User: The target is a response regulator from Flavobacteriaceae.

Target sequence: MKMEKLKILLVDDDEDDRQFFADALDSLDMNTELVQLTDGEACLEYMNLYKNDGPNLLFLDLNMPIMNGFQCLERIRQQAEFNDVTIAIYSTSGAEKDIDETFNKGANIYLKKPASFQDLKNSLRQVIKTNWTYQKNDFSKENFLLKV

Starting binder: QPLPRPFAFRIIENGLPVVFFFGEDVVDNEDETAERIERVFAERIAGARSDEERAFFERMRRRALRFLAEFAARVEAERQ

Computed backbone of the complex, before any changes:
């Protein structure tokens, strides 16, 4: 059976966090391709180079040097060709201000970095599965959905 | 800048996903949507199994109402 790879971009300046993420993603039995970048400017360069074959899903850290995650998010959403990219904030912060700001700038997911490997695996599985299901499934019957 | 439409925003915290979904017609039906949000969270709060779970749903209710208002304002601004 021929299966399309889900193209995932991780933008995070912390090498340990990038390795933790990559290990969790590899442990999932899902057909994915991971590109790792270290700052928002590198992220924008990558996305513009591959406009016609860019990532489906972007995990974006907030606290990065050069161009931080808030700036990167804003820049991406200013370009209409990237409107269909799912952007997941991937941050140690649980601050309401950060969640609200990223919502207002057009993030789709706010994932607070889990402490345990198993929690990260579960979170990634949810994000990846929901990304495909949510973006392609009909939500016309509900303006709000709560999952616990 | 325009937001994706329909728009879904999900918070994942300590393994608990909460999904906020706003359809294309939210501007035309904001009051009805707000009433629906209140009903959904009233049910969750009434059924909460602990003070911690109740506080979580109360926080999410406030957040949902704020996000609705902000999303509706953005859609209205884009129409102008």
């Amino acid at each position: 059976m021929k299966m399309e790879k889900l193209k995932i971009l991780l933008v995070d300046d912390d090498e340990d966090d990038r390795q933790f993420f990559a290990d969790a993603l590899d442990s999932l039995d899902m057909n994915t391709e991971l590109v790792q970048l270290t700052d928002g400017e590198a992220c924008l360069e990558y996305m513009n180079l591959y406009k016609n074959d860019g990532p489906n899903l972007l995990f974006l850290d907030l606290n990065m040097p050069i161009m931080n995650g808030f700036q990167c998010l804003e820049r991406i959403r200013q370009q209409a060709e990237f409107n269909d990219v799912t952007i997941a904030i991937y941050s140690t912060s649980g601050a309401e201000k950060d969640i609200d700001e990223t919502f207002n700038k057009g993030a789709n997911i706010y994932l607070k970095k889990p402490a345990s490997f198993q929690d990260l695996k579960n979170s990634l599985r949810q994000v990846i599965k929901t990304n495909w299901t949510y973006q392609k499934n009909d939500f016309s019957k509900e303006n709000f959905l709560l999952k616990v | 800048q325009p937001l994706p439409r329909p728009f879904a925003f999900r918070i994942i915290e300590n393994g608990l996903p909460v999904v906020f979904f706003f359809g294309e017609d939210v501007v035309d039906n904001e009051d009805e949507t707000a009433e629906r949000i209140e009903r959904v969270f009233a049910e969750r709060i009434a059924g909460a199994r602990s003070d911690e779970e109740r506080a979580f749903f109360e926080r999410m209710r406030r957040r949902a109402l704020r996000f609705l208002a902000e999303f509706a304002a953005r859609v209205e601004a884009e129409r102008q």

Model: All structures and binding effects here are a model's presumably reasonable guesses, and none has been measured.

User: Briefly, what do the binder substitutions F67L and R74A do to binding?

Model: They are predicted to impair it. Both trim side chains in the binder's second helix, but neither version docks convincingly, so contacts cannot explain the difference. The starting binder remains the parent sequence.

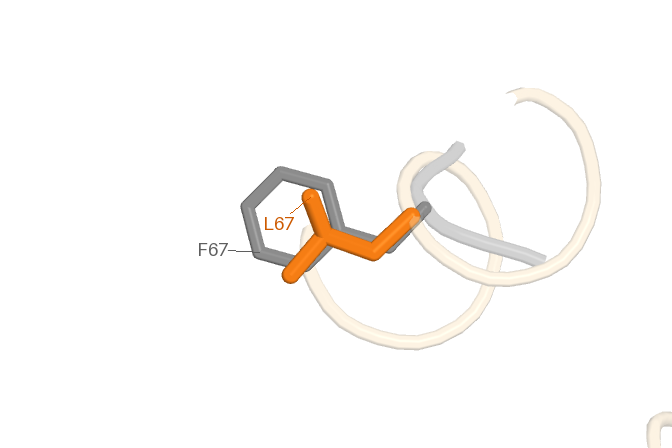
F67L, with the old binder laid onto the new pose and no target residue near enough to draw; close-ups show old side chains in gray, new ones in orange and target residues in blue. These views use one predicted model apiece and draw its polar contacts as dashes; only those that persist from model to model count as bonds in the text.

User: Do I11L, F20W and E70R improve complementarity with the target?

Model: No, predicted binding worsens. These changes to both strands and the second helix leave the binder's placement uncertain, and they are dropped.

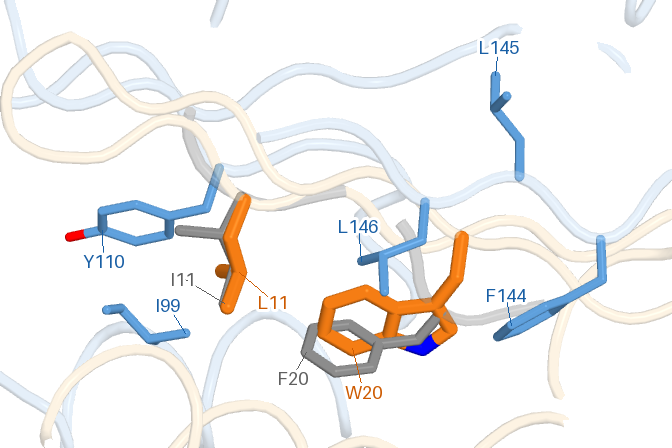
F20W and I11L near target Ile99, Tyr110, Phe144, Leu145 and Leu146.

User: Do R63I and E70Q improve binding?

Model: Yes, greatly, in the prediction, and a credible complex appears. On the binder's second helix, Ile63 lies against target Glu96 and Ile99, while Gln70 hydrogen-bonds to target Asn104. Isoleucine plausibly suits the nonpolar Ile99 better than arginine does, though the two substitutions share the credit. This becomes the parent sequence.

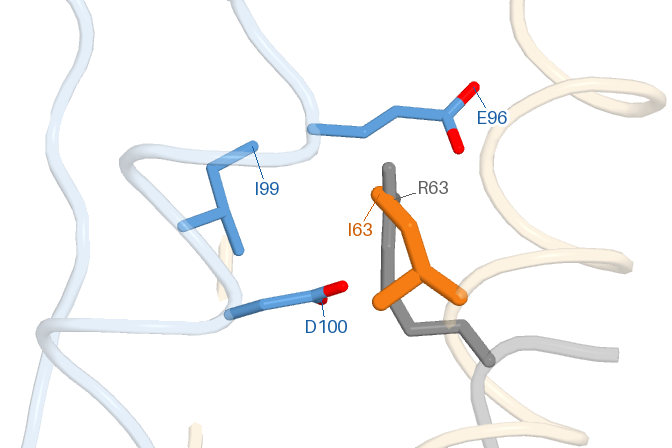
R63I beside target Glu96, Ile99 and Asp100.

User: What about F57L with R59L?

Model: They sharply impair predicted binding. In the parent sequence, second-helix residues Phe57 and Arg59 rest against target Val148 and Glu96, respectively. With a ring and a positive charge removed, the model can no longer place the binder reliably. Neither is kept.

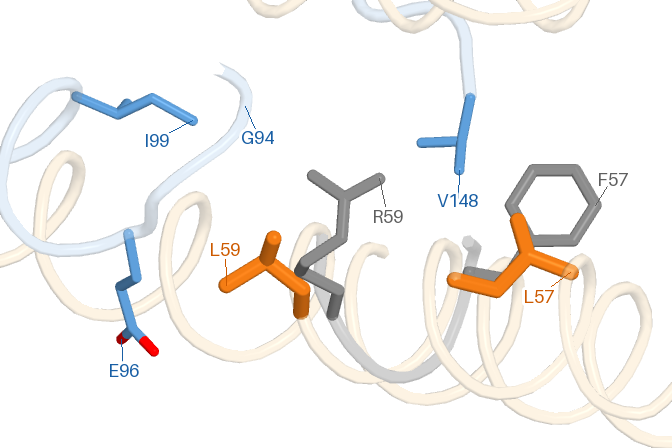
R59L and F57L with target Gly94, Glu96, Ile99 and Val148.

User: Do A8T, V40F and R59L make a better fit?

Model: No, binding is expected to worsen, so all are dropped. Binder position 8, in the first strand, moves from target Trp132 to Tyr134 and Phe139. Phe40, in the first helix, extends valine's contact with target Leu146 to Lys147 and Val148. Leu59 still meets target Glu96, but cannot complement its charge, which may be the cost.

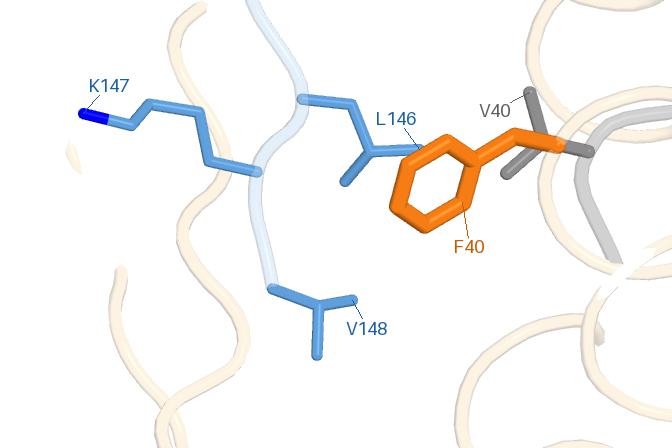
V40F against target Leu146, Lys147 and Val148.

User: Does this round's pair, R62K and Q70I, improve binding?

Model: No, it makes predicted binding worse. Binder Arg62 forms a salt bridge with target Glu96, which the shorter lysine only grazes. Ile70 touches target Phe103 and Asn104 but gives up glutamine's hydrogen bond. Either loss could matter, and the parent sequence stands.

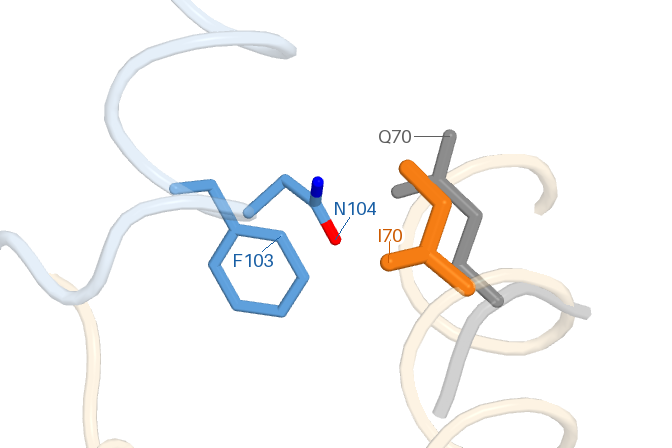
Q70I beside target Phe103 and Asn104.

User: Briefly, V18A and I63K?

Model: They badly impair predicted binding, and the docking becomes unreliable. Binder Val18, in the second strand, only brushes the target's tail, whereas Ile63 sits against target Glu96 and Ile99. Lysine there, like the original arginine, probably suits the nonpolar patch poorly. Both are discarded.

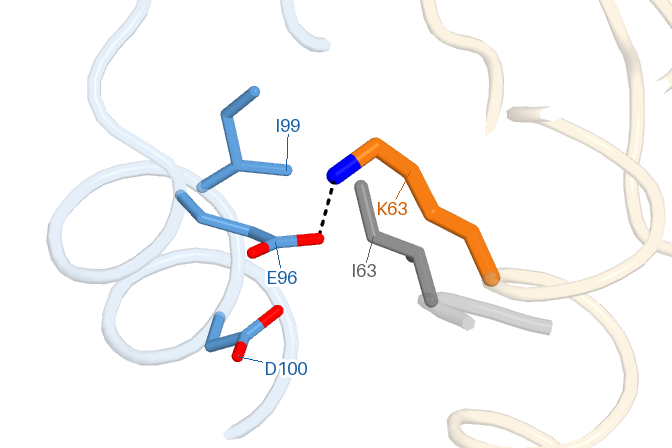
I63K near target Glu96, Ile99 and Asp100.

User: Do F9W, I12V and R66K improve complementarity?

Model: No, modelled binding worsens greatly, and no dependable complex remains. In the parent sequence, Phe9 nestles among target Phe103 and residues 107 to 110. Ile12 pairs its backbone with target Tyr110 and Lys112, and Arg66 forms salt bridges with target Glu96 and Asp100. Even conservative changes may upset such close fits, so these are dropped.

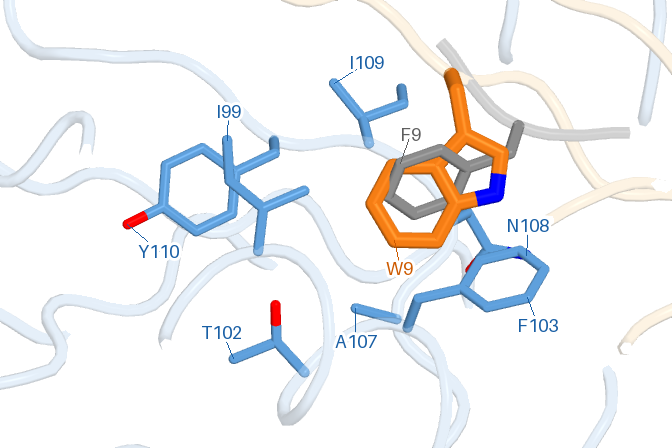
F9W among target Ile99, Phe103, Ala107, Asn108, Ile109 and Tyr110.

User: Do A8T, R10L and D25E improve binding?

Model: Yes, according to the prediction. Binder position 8 trades target Trp132 for contact and a backbone hydrogen bond with Tyr134. Leu10 loses arginine's hydrogen bond to target Thr130, but keeps the backbone pairing with Asn108 and Tyr110 and adds nonpolar contact with Ile109. Glu25 gives up aspartate's contact with target Asn143. The first strand's fit seems the likelier source of the gain, and all three enter the parent sequence.

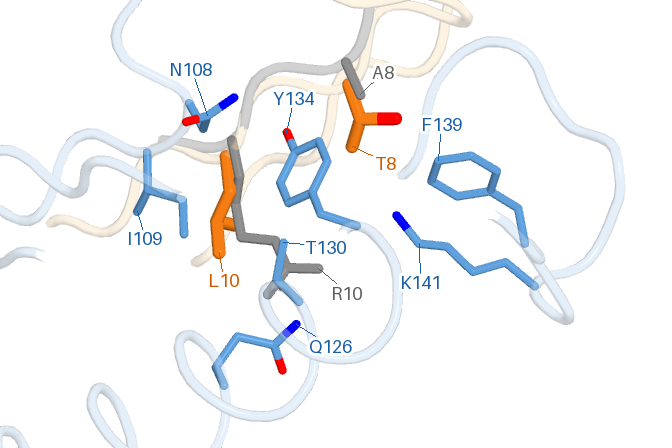
R10L and A8T with target Asn108, Ile109, Thr130, Tyr134 and Phe139.

User: What do F7Y, F21Q and V40F do?

Model: They improve predicted binding greatly and are carried forward. Binder Tyr7 keeps a ring against target Phe103 and adds hydrogen bonds to the backbone of Phe103 and Ala107, plausibly through its hydroxyl. Phe40 covers target Leu146, as valine did. Gln21, in the second strand, loses phenylalanine's contacts with target Phe139 and Phe144 and only skims Leu145, so its contacts do not explain the gain.

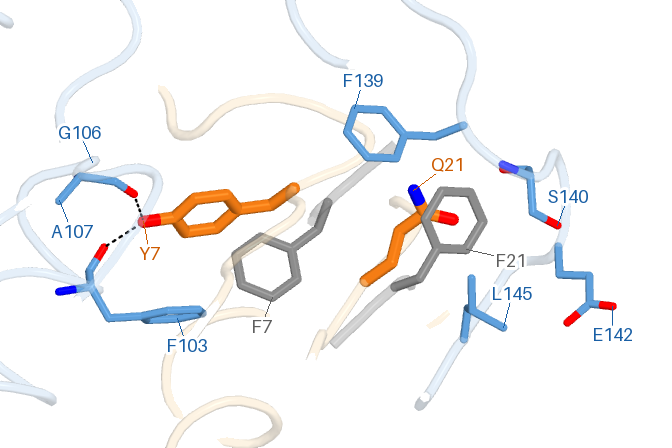
F21Q and F7Y with target Phe103, Gly106, Ala107, Phe139 and Leu145.

User: Do F40G and F41H give a better fit?

Model: No, predicted binding worsens. Both binder phenylalanines lie against target Leu146. Histidine keeps its contact but is more polar, while glycine hardly reaches it and may loosen the first helix. Both rings stay.

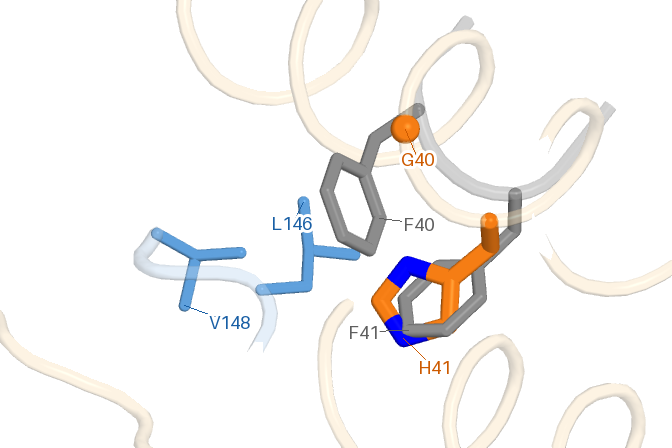
F41H and F40G near target Leu146 and Val148.

User: Do F9T, R36E and Q70N improve binding?

Model: No, they make predicted binding much worse and are dropped. Binder Thr9 retains target Phe103 but loses Ala107, Asn108 and Tyr110, suggesting an underfilled pocket. Asn70 loses glutamine's contact with target Phe103 and scarcely reaches Asn104. Binder position 36 has no consistent partner either way.

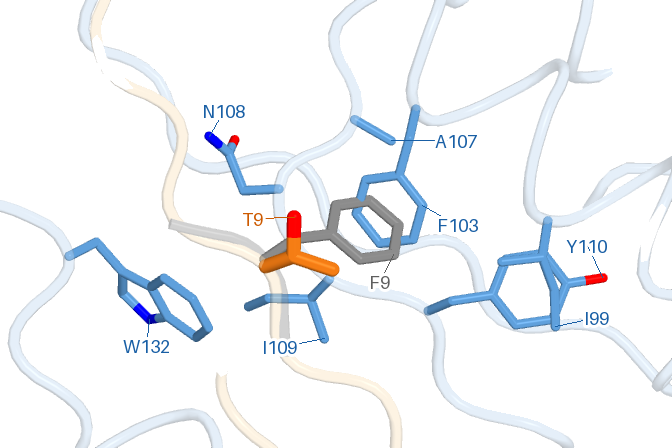
F9T among target Phe103, Ala107, Asn108, Ile109 and Tyr110.

User: Briefly, F22I, V26L and F40S?

Model: They severely impair predicted binding. Binder Ile22 and Ser40 keep little of the phenylalanines' contacts with target Phe103 and Leu146, respectively. Leu26 newly reaches target Val148, but that apparently cannot offset the lost hydrophobic cover. The parent sequence stands.

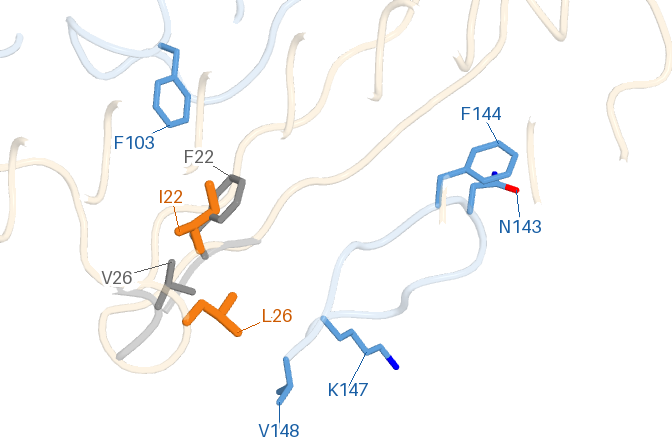
F22I and V26L with target Phe103, Asn143, Phe144 and Val148.

User: Do T33D, F41N and R59K improve complementarity?

Model: No, binding is predicted to worsen. Binder Asp33 gains contact with target Val148, but Asn41 abandons Leu146. Lys59 keeps arginine's hydrogen bond to the target's Gly94 backbone, yet loses the salt bridge with Glu96. Either loss may contribute, and none of the three is kept.

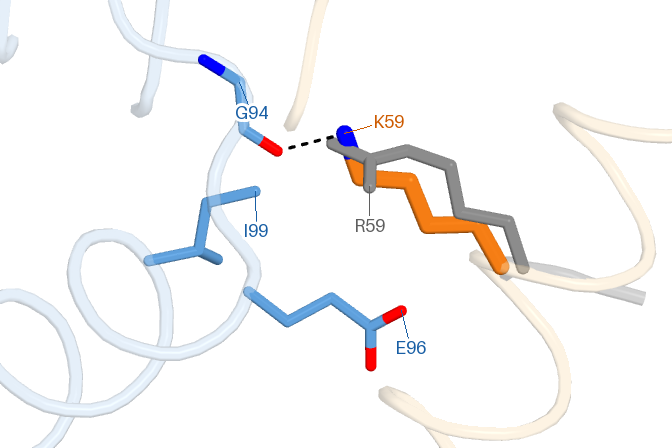
R59K beside target Gly94, Glu96 and Ile99.

User: Do Y7F and I12S improve binding?

Model: No, predicted binding is much worse, so both are dropped. Without its hydroxyl, binder residue 7 loses the hydrogen bonds to target Phe103 and Ala107. Ser12 preserves the strand pairing and hydrogen-bonds to target Ser123, but loses contact with Leu111. Backbone pairing alone seems insufficient along this strand.

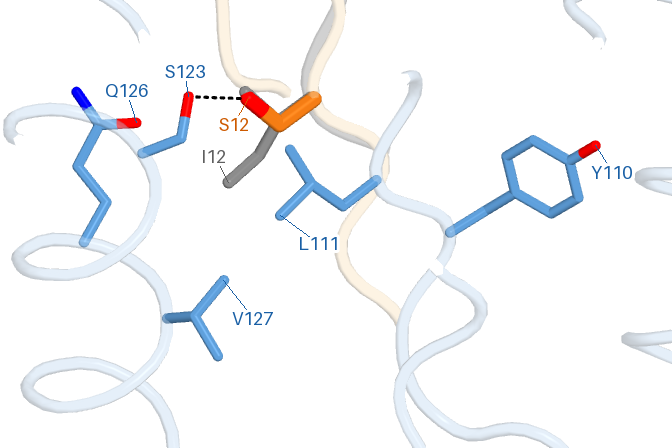
I12S with target Tyr110, Leu111, Ser123, Gln126 and Val127.

User: And P17I, F22W and F71L?

Model: They impair predicted binding. Binder Ile17 touches target Gln126 more fully than proline and adds a backbone hydrogen bond with Phe144, while Leu71 retains target Phe103. However, Trp22 shifts from target Phe103 to Val148, and binder Tyr7 also loses Phe103. That rearrangement may outweigh the gains, and the parent sequence stays.

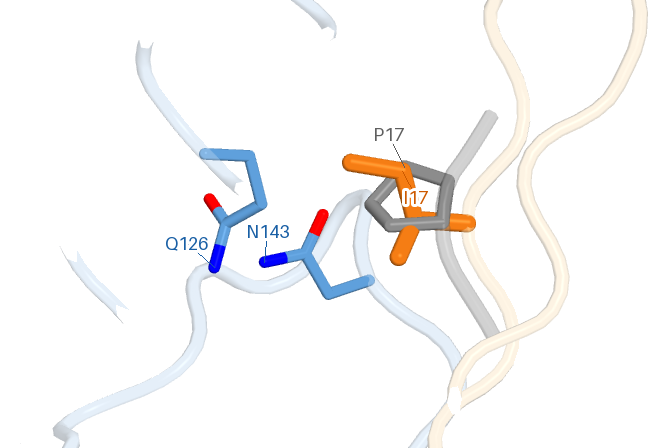
P17I beside target Gln126 and Asn143.

User: Do Q21K, F40L and F67L improve complementarity?

Model: No, predicted binding is essentially unchanged, and they are not adopted. Binder Lys21 adds contact with target Phe139, and Leu40 keeps Leu146 while reaching Phe144. Leu67 keeps target Phe103 but exchanges Ile99 for Asp100. Leucine may be hydrophobic enough at both sites, though opposing effects could cancel.

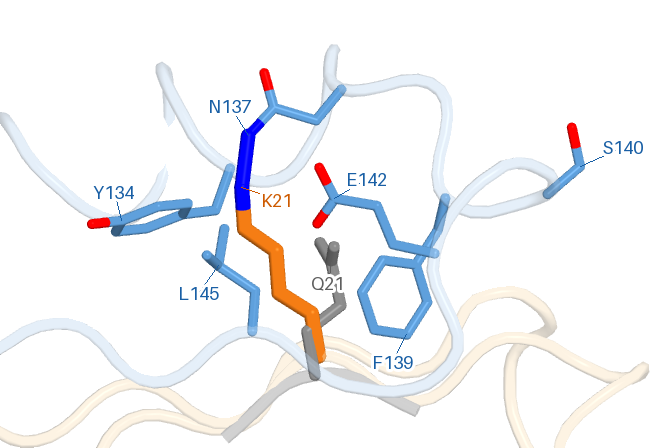
Q21K near target Tyr134, Phe139, Ser140 and Leu145.

User: Do P17S, V19Q and R74K improve binding?

Model: Yes, the prediction improves, and they are kept. Binder Ser17 hydrogen-bonds to target Gln126, which proline only brushed. Gln19 pairs its backbone with target Lys147, where valine lay loosely near Leu145 and Leu146. Lys74 loses one of arginine's hydrogen bonds to target Asn104 but keeps the one to its backbone. A better-anchored second strand may explain the gain.

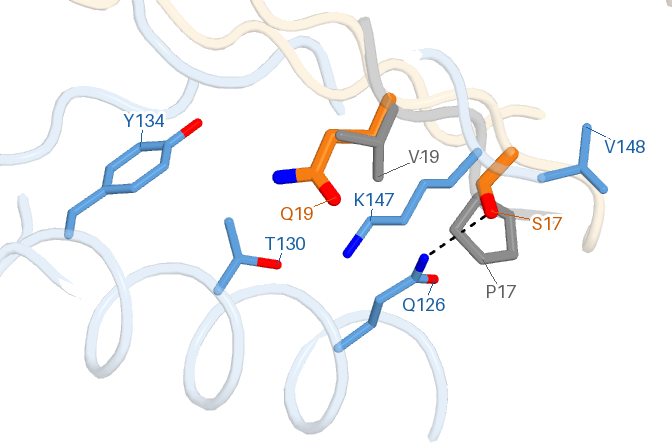
V19Q and P17S with target Gln126, Thr130, Tyr134, Lys147 and Val148.

User: Which design is best overall, and what does this target want?

Model: That last design is best, with a confidently modelled interface and far better predicted binding than the start.

Final binder: QPLPRPYTFLIIENGLSVQFQFGEEVVDNEDETAERIERFFAERIAGARSDEERAFFERMRRIALRFLAQFAAKVEAERQ

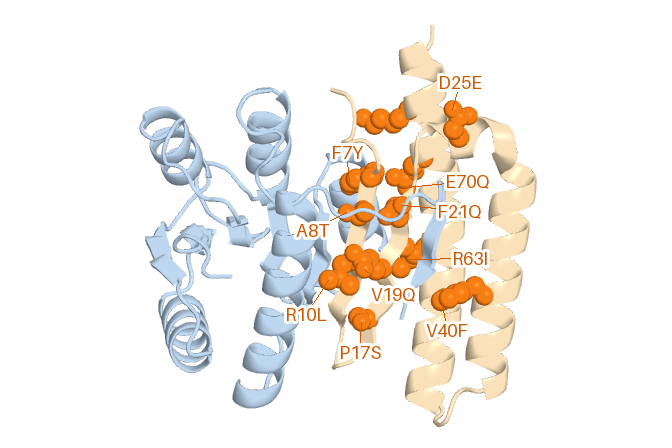
The final complex, with the target pale blue, the binder pale orange and side chains that differ from the start as orange spheres.

The predictions favor two binder strands that pair with the target's backbone. Binder Leu10 and Ile12 pair along target Asn108 to Lys112, while Gln19, Gln21 and Gly23 pair along target Asn143 to Lys147. Small polar residues at binder positions 8 and 17 add hydrogen bonds to target Tyr134 and Gln126.

Around target Ile99 and Phe103, they favor binder Tyr7 with its hydroxyl, phenylalanine at 9 and 22, isoleucine at 63 and a hydrophobic residue at 67. Target Leu146 and Val148 suit large nonpolar side chains at binder positions 40, 41 and 57. The acidic target residues Glu96 and Asp100 suit binder arginines at 59, 62 and 66, and glutamine is preferred at 70.

The predictions disfavor lysine in place of those arginines, positive charge at binder position 63, tryptophan at 9 or 22, and small or polar replacements at 9, 12, 40 or 41. Because every round combines substitutions, these single-position preferences remain inferences.